Designing an antibody against an Enterococcus DUF1801 protein

The starting design is an antibody Fv that sits against the loops of a DUF1801 domain-containing protein from Enterococcus. Structures and outcomes alike come from computation, not experiment.

Target: MYLHADNIDEYIELSYDSELLRKVIQIISSCFPKESPRYFDNGRTFSGIAFGKNPIPTADYEEAGLINIASQKSNISIYFYQFVNGENVFDDYVSRFPKSSVGKGCLRIKNVDFLEKHNEALASAIQSLDK

Starting design: VH: EVKLEESGGGLVQPGGSMKLSCVASGFTYRRYAQNWVRQSPEKGLEWVAEILYRKGKWGTHYAESVKGRFTISRDDSKSSVYLQMNNLRPEDTGIYYCTRFGDEGLLYWGQGTLVTVSA VL: DIVLTQSPASLAVSLGQRATISCRASESNEGGPPDNFNWFQQKPGQPPKLLIYSASELASGVPARFSGSGSGTDFSLNIHPMEEDDIAMYFCQQILEGTITFGGGTKLEIK

In silico complex, binder last:
């Protein structure tokens, strides 16, 4: 899903779950103390809230972050953009989450209960990123 | 209801020019990327041109096969996108679809307009 | 240039059975952003209709018997169970490096 907005505040308000998204932003912000979250919209297929710099930018993701938070129809997705030896850093953490909540370099968070249950695993995955 | 309607197709000789139009209605978000995609028996589906909003500006992109000959443009006051096609060749023959990104990809397609380039 | 190699070009499947269509991309997204790999259905006299986006996400209004899978350079569309309404052309699509590329298509028929 590709939710369009003009800025972070509007994106949060239009999101699947504004309270959930704010909590996710807060968790990730604590791991990026030198950066403010920013809105990223590639004008085509992806929009979200970005932290850090994408280490391997392509044309459509030139301004994406090291980590990106996207609002979907029924979840908040977190995309991890860091690789070591050709493997996504998040791959080391997929076994700590339900199989249905993980994808290629991404975690899908359905609600606050899920976030609270898996907070430590999520925080560990974010802390492992080379900021 | 979201709707895209193409017009302006027809028969044209090689070297000629033609302008296609696409009128959009029912969209709540106005900054989705807008595209022309053509289809022929020989080449199948082929992306042609895109106009997309990025970094506060509308920019254009073209397939190599049409670069320098085709121009995509938009007119917000008429909710329209255009494809100006110059120096047409027989291989440009096909059905031209106006298509637009939505929140799931290239979700919105018009009915298509036939362009025939033949001597 | 990005090339999508779609196979088979033609496929006949019995009603109720599984149809599988494959697509291989010459280039991949290195696993960071979502795979912008999509599947379209096209019936005669109609424009293409989006079925699957982001490799495995079902587009709104598409029946659950359609599913997409794959990552990197190898992707598949599955239809199970096969129904008469599924007789159509199917196209894969990738959006990568600022370009939009389509596969050559697969004609799906009832056996």
């Amino acid at each position: 899903m590709y939710l369009h907005a003009d800025n972070i505040d509007e994106y949060i308000e239009l999101s699947y779950d504004s309270e959930l998204l704010r909590k996710v932003i807060q968790i990730i912000s604590s791991c990026f103390p030198k950066e403010s979250p920013r809105y990223f919209d590639n004008g085509r297929t992806f929009s979200g809230i970005a932290f850090g710099k994408n280490p391997i930018p392509t044309a459509d993701y030139e301004e994406a972050g090291l980590i990106n938070i996207a609002s979907q129809k029924s979840n908040i997705s977190i995309y991890f953009y860091q690789f070591v030896n050709g493997e996504n850093v998040f791959d080391d953490y997929v076994s700590r989450f339900p199989k249905s909540s993980v994808g290629k370099g991404c975690l899908r968070i359905k609600n606050v209960d899920f976030l609270e249950k898996h907070n430590e695993a999520l925080a560990s995955a974010i802390q492992s990123l080379d900021k | 209801e979201v709707k895209l309607e193409e017009s302006g197709g027809g028969l044209v000789q090689p070297g000629g020019s033609m302008k296609l139009s696409c009128v959009a209605s029912g969209f709540t978000y106005r900054r989705y990327a807008q595209n022309w995609v053509r289809q022929s028996p020989e080449k199948g589906l082929e992306w042609v041109a895109e106009i997309l909003y990025r970094k506060g500006k509308w920019g254009t992109h073209y397939a190599e096969s049409v670069k320098g000959r085709f121009t995509i443009s938009r007119d917000d006051s008429k909710s329209s996108v255009y494809l100006q096609m110059n120096n047409l060749r027989p291989e440009d023959t096909g059905i031209y679809y106006c298509t637009r990104f939505g929140d799931e990809g290239l979700l919105y397609w018009g009915q298509g307009t036939l362009v025939t380039v033949s001597a | 240039d990005i090339v999508l190699t779609q196979s088979p070009a033609s496929l006949a499947v019995s009603l109720g059975q599984r149809a599988t269509i494959s697509c291989r991309a010459s280039e991949s997204n290195e696993g960071g952003p979502p795979d912008n790999f999509n599947w379209f259905q096209q019936k005669p006299g109609q424009p293409p209709k989006l079925l699957i986006y982001s490799a495995s996400e079902l587009a709104s209004g598409v029946p659950a018997r359609f599913s997409g899978s794959g990552s990197g350079t190898d992707f598949s569309l599955n239809i199970h169970p096969m129904e008469e309404d599924d007789i159509a052309m199917y196209f894969c699509q990738q959006i990568l490096e600022g370009t939009i590329t389509f596969g050559g298509g697969t004609k799906l028929e009832i056996k």

Numbering runs sequentially along each chain. The heavy-chain loops meet the target's N-terminus and surround its Arg44, while the first light-chain loop lies against target Phe46, Tyr61, Tyr79 and Tyr81. Each candidate is built on the best design so far, the incumbent, and compared with it. Mutations carry forward only when a candidate becomes the incumbent.

Problem: What follows from changing heavy-chain Tyr53 to His and light-chain Asp35 to Glu?

Solution: The modelled interface is about as good as before. Both residues at 53 only graze target Gly43. Glu35 keeps the negative charge but loses the salt bridge to target Lys104, suggesting that this pairing is dispensable here.

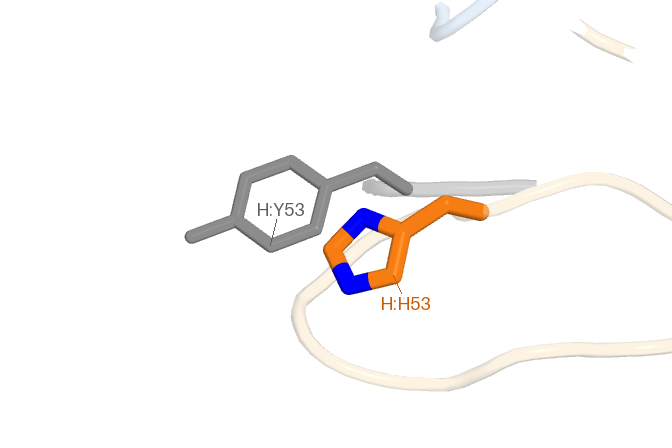
Heavy-chain Tyr53 to His, with the old side chain gray and the new orange; target residues, blue in close-ups, are too distant to appear here. Throughout, dashed lines are the polar contacts of just the one model drawn; the text goes by what most predictions agree on, which may be fewer bonds.

Problem: How does the design fare with heavy-chain Leu52 to Pro and Gly102 to Tyr?

Solution: It is much less likely to bind, by the model. Leu52 rested against target Gly43 and Arg44, with Gly102 near target Tyr2 and Arg44. The candidate has no reliable placement, so its contacts cannot be read. Proline may distort one loop, or tyrosine crowd the other.

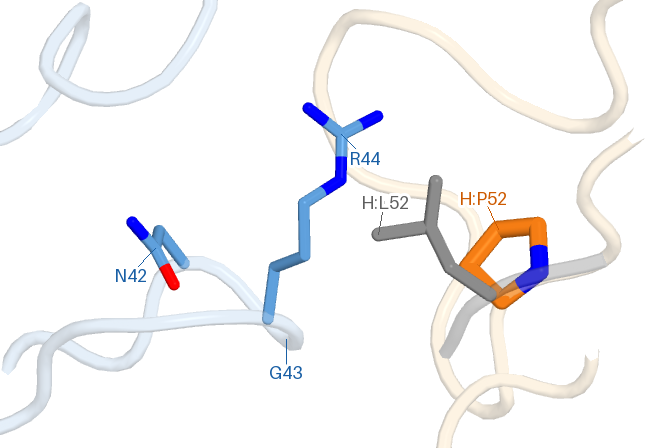
Heavy-chain Leu52 to Pro, laid onto the earlier design's pose, with target Asn42, Gly43 and Arg44.

Problem: What about heavy-chain Arg31 to Lys and Asp103 to Thr?

Solution: The candidate is predicted to bind more tightly and becomes the incumbent. Lys31 gives up the salt bridge to target Asp6. Thr103 retains the backbone hydrogen bond and packing with target Tyr2 and adds contact with Met1. An uncharged side chain may suit these greasy neighbours, though neither mutation is tested alone.

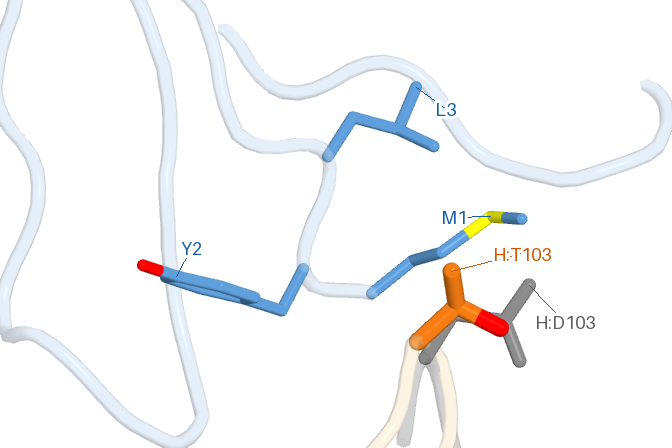
Heavy-chain Asp103 to Thr, with target Met1, Tyr2 and Leu3.

Problem: What happens with heavy-chain Tyr29 to Asn and Lys31 to Val?

Solution: Predicted binding is essentially unchanged. Asn29 loses tyrosine's hydrogen bond and packing with target His4, while Val31 settles against that histidine. One contact may compensate for the other.

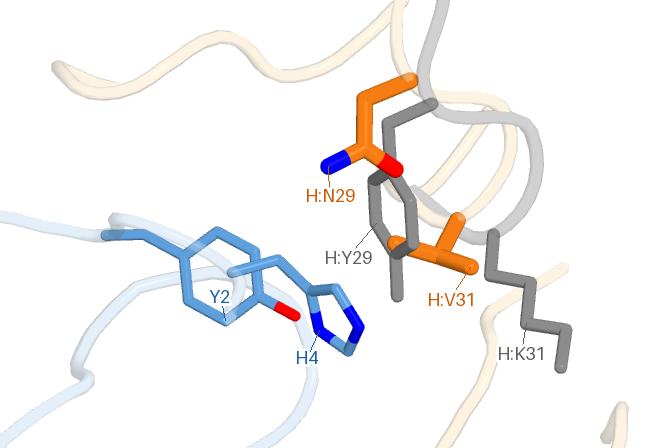
Heavy-chain Tyr29 to Asn and Lys31 to Val, with target Tyr2 and His4.

Problem: What is the effect of heavy-chain Phe101 to Leu with light-chain Gly32 to Tyr?

Solution: The modelled interface deteriorates. Leu101 keeps contact with target Arg44 but trades Thr45 for Tyr2. Where glycine hardly reached the target, Tyr32 lies against Asn54, Thr58, Tyr61 and Tyr81 and hydrogen-bonds to the Ile56 backbone. Losing the phenylalanine ring may outweigh these gains, or tyrosine may fit awkwardly.

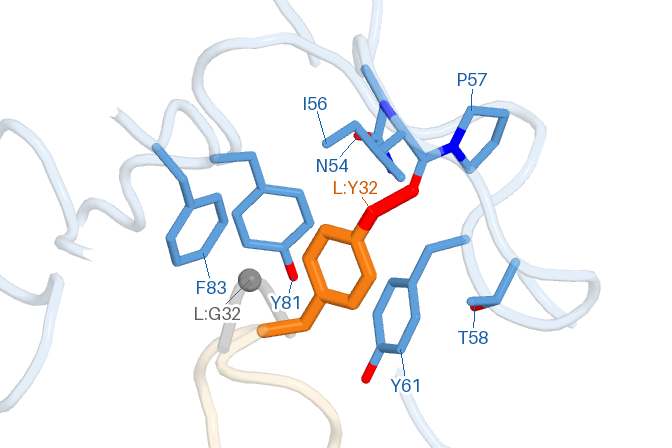
Light-chain Gly32 to Tyr, with target Asn54, Ile56, Thr58, Tyr61 and Tyr81.

Problem: Where do heavy-chain Leu52 to Glu and light-chain Asn36 to His lead?

Solution: The candidate is predicted to bind far more weakly. Glu52 swaps packing against target Gly43 and Arg44 for a salt bridge to Arg44. His36 keeps the hydrogen bond to target Tyr61 and adds packing there and on Thr45. Heavy-chain Glu50 already pairs with Arg44, so a second, partly buried acid could be costly.

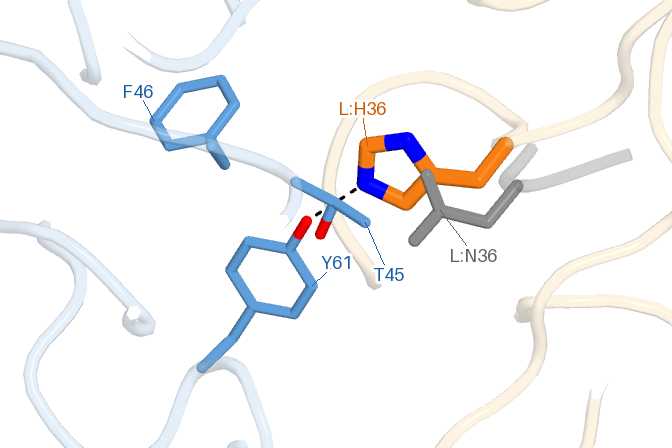
Light-chain Asn36 to His, with target Thr45, Phe46 and Tyr61.

Problem: What comes of light-chain Gly32 to Gln and Glu97 to Gly?

Solution: The modelled interface improves, making this the incumbent. Gln32 hydrogen-bonds to target Asn54 and Thr58 and to the Ile56 and Thr58 backbone, while resting on Tyr61 and Tyr81. Its amide, both donor and acceptor, seems suited to this polar loop. Gly97 surrenders glutamate's contacts with target Thr58 and Ala59, possibly freeing Thr58 for glutamine.

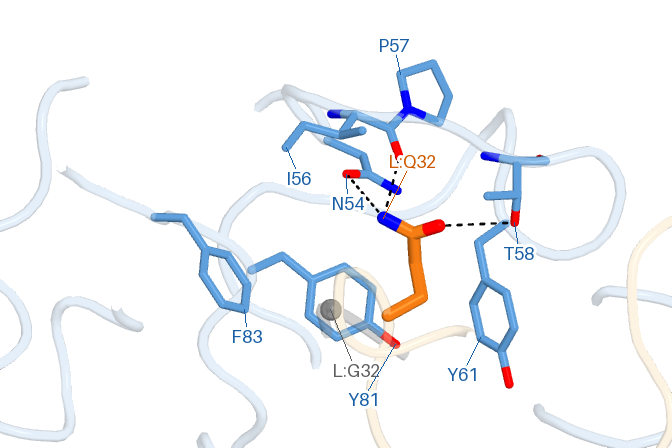
Light-chain Gly32 to Gln, with target Asn54, Ile56, Thr58, Tyr61 and Tyr81.

Problem: How do heavy-chain Phe101 to Met and Thr103 to Val turn out?

Solution: Binding becomes much less likely, by the model. Val103 reproduces threonine's contacts with target Met1 and Tyr2, but Met101 only brushes Arg44 and leaves Thr45. The lost ring is the likelier cause, since flexible methionine offers no flat face.

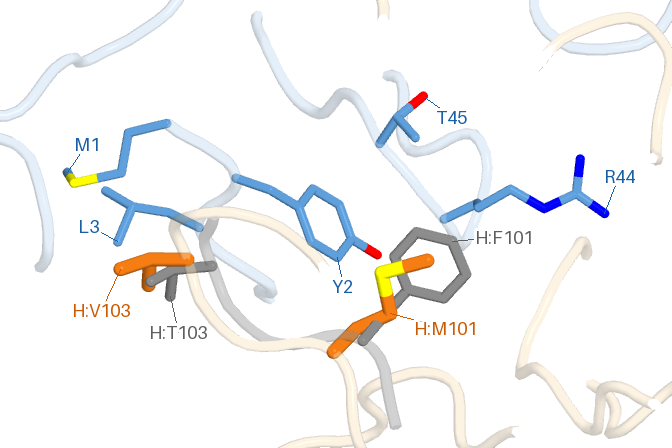
Heavy-chain Thr103 to Val and Phe101 to Met, with target Met1, Tyr2, Arg44 and Thr45.

Problem: What results from heavy-chain Ala33 to Gln and light-chain Gln32 to Trp?

Solution: The modelled interface deteriorates sharply. Trp32 contacts target Phe46, Tyr61, Ala64 and Tyr81 and hydrogen-bonds to Tyr61, but abandons the bonds to Asn54, Ile56 and Thr58. Bulk may be a poor substitute for them. Gln33 gains nothing beside target Gly43 and Arg44 and might crowd heavy-chain Glu50, which stops packing on Arg44.

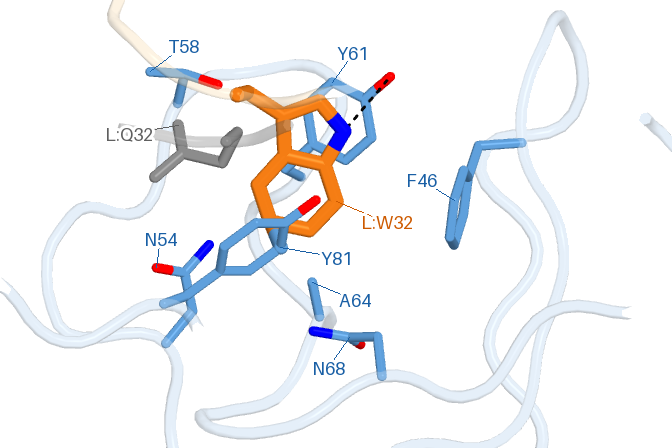
Light-chain Gln32 to Trp, with target Phe46, Asn54, Thr58, Tyr61, Ala64 and Tyr81.

Problem: What do heavy-chain Tyr29 to Glu and light-chain Ile95 to Pro do?

Solution: Weaker binding is predicted. Glu29 loses the hydrogen bond and packing with target His4. Pro95 sits closer against target Thr45 than isoleucine did, but heavy-chain Glu50 stops packing on Arg44 and heavy-chain Arg54 loses its bond to the Asn42 backbone. Disturbance of this loop may contribute.

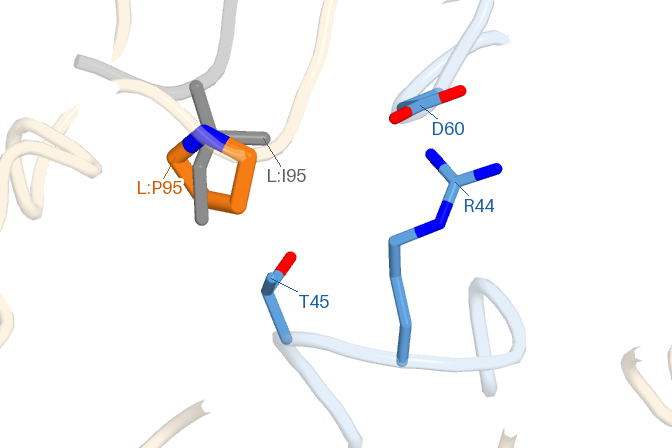
Light-chain Ile95 to Pro, with target Arg44, Thr45 and Asp60.

Problem: What happens with heavy-chain Phe101 to Asn and light-chain Ser60 to Arg?

Solution: The candidate is predicted to bind much more weakly. Asn101 replaces packing on target Arg44 and Thr45 with a hydrogen bond to the Arg44 backbone, and heavy-chain Thr103 stops packing on Met1 and Tyr2. Arg60, like serine, scarcely meets target Lys73, though it brings a like charge nearby. Suspicion again falls on the missing ring.

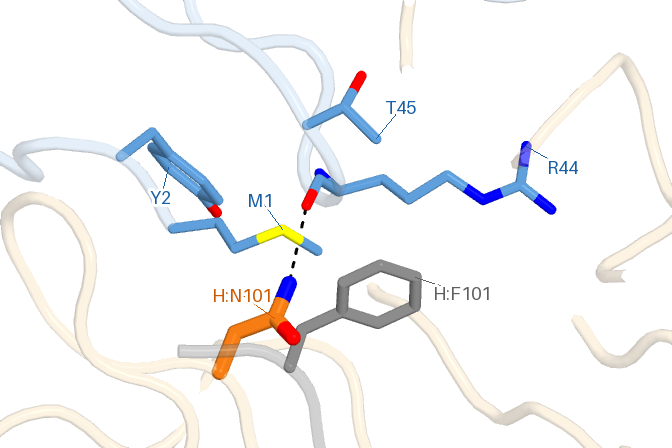
Heavy-chain Phe101 to Asn, with target Met1, Tyr2, Arg44 and Thr45.

Problem: How does heavy-chain Gly102 to Asp with light-chain Pro33 to Asn compare?

Solution: This candidate is less likely to bind, by the model. Asp102 finds no lasting partner, and neighbouring Phe101 leaves target Thr45. Asn33 keeps contact with target Tyr79 and adds hydrogen bonds to Tyr61 and Lys104, but no longer packs on Tyr81. Replacing either glycine or proline could upset a loop's shape.

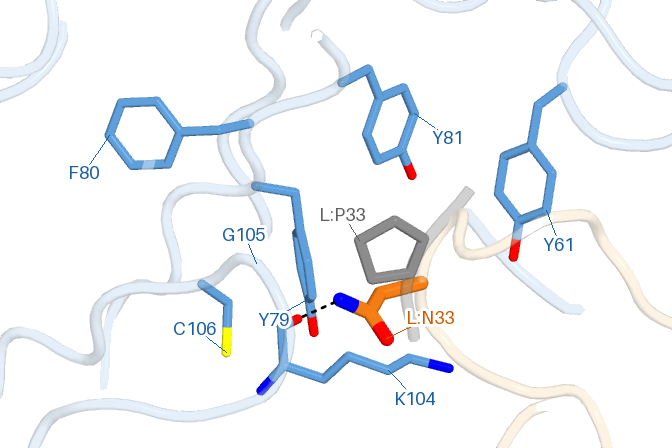
Light-chain Pro33 to Asn, with target Tyr61, Tyr79, Tyr81 and Lys104.

Problem: What about heavy-chain Tyr53 to Arg and Gly102 to Arg?

Solution: Predicted binding weakens greatly. Arg53 just skims target Gly43, as tyrosine did, and Arg102 skims Tyr2. These contacts do not explain the drop, although extra positive charge near target Arg44 or crowding at 102 might.

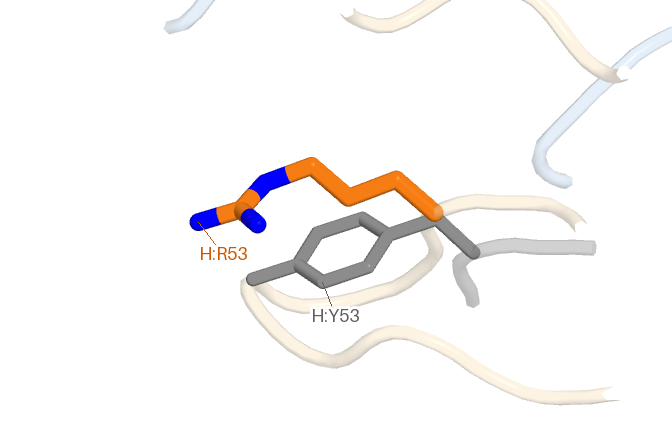
Heavy-chain Tyr53 to Arg, with no target residue close enough to draw.

Problem: What follows from heavy-chain Leu107 to Glu and light-chain Gly31 to Leu?

Solution: Tighter binding is predicted, and the candidate becomes the incumbent. Position 107 makes no lasting target contact either way. Leu31 reaches target Ile56 and Phe83, a hydrophobic patch that glycine left largely uncovered. This is the more visible explanation, though an indirect effect of Glu107 remains possible.

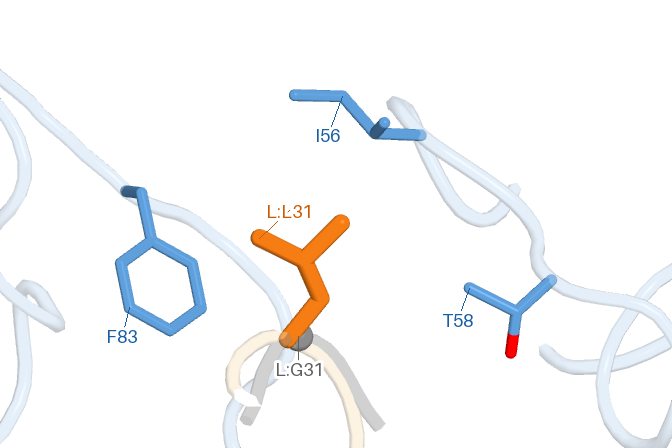
Light-chain Gly31 to Leu, with target Ile56, Thr58 and Phe83.

This incumbent is the best design overall, confidently placed and predicted to bind far more tightly than the start. It carries heavy-chain Lys31, Thr103 and Glu107 and light-chain Leu31, Gln32 and Gly97.

Final design: VH: EVKLEESGGGLVQPGGSMKLSCVASGFTYRKYAQNWVRQSPEKGLEWVAEILYRKGKWGTHYAESVKGRFTISRDDSKSSVYLQMNNLRPEDTGIYYCTRFGTEGLEYWGQGTLVTVSA VL: DIVLTQSPASLAVSLGQRATISCRASESNELQPPDNFNWFQQKPGQPPKLLIYSASELASGVPARFSGSGSGTDFSLNIHPMEEDDIAMYFCQQILGGTITFGGGTKLEIK

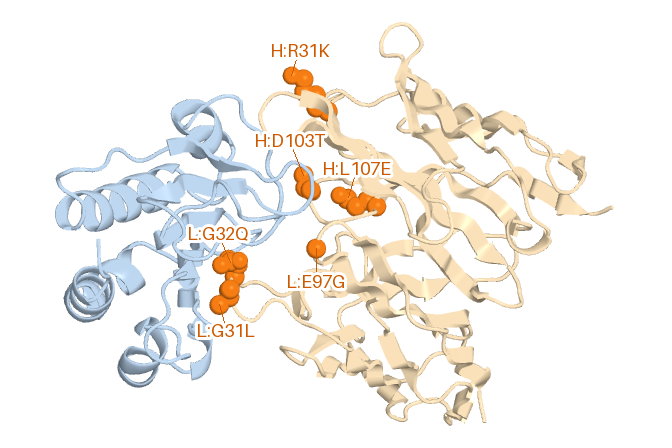
The final complex, with the target pale blue, the binder pale orange and side chains that differ from the start as orange spheres.

Because mutations come in pairs, individual preferences are inferences. Around target Arg44 and Thr45, the predictions favor an aromatic ring at heavy-chain 101, hydrophobic Leu52 and the acid Glu50. They also favor retaining heavy-chain Gly102, followed by a small, uncharged Thr103 whose backbone pairs with target Tyr2.

On the light-chain side, they favor hydrophobic Leu31 against target Ile56 and Phe83, the Gln32 amide toward Asn54 and Thr58, and Pro33 and Pro34 against the target's aromatic cluster. They disfavor bulky rings at light-chain 32, proline or another acid at heavy-chain 52, and any replacement tried for heavy-chain Phe101 or Gly102, even when new contacts appear.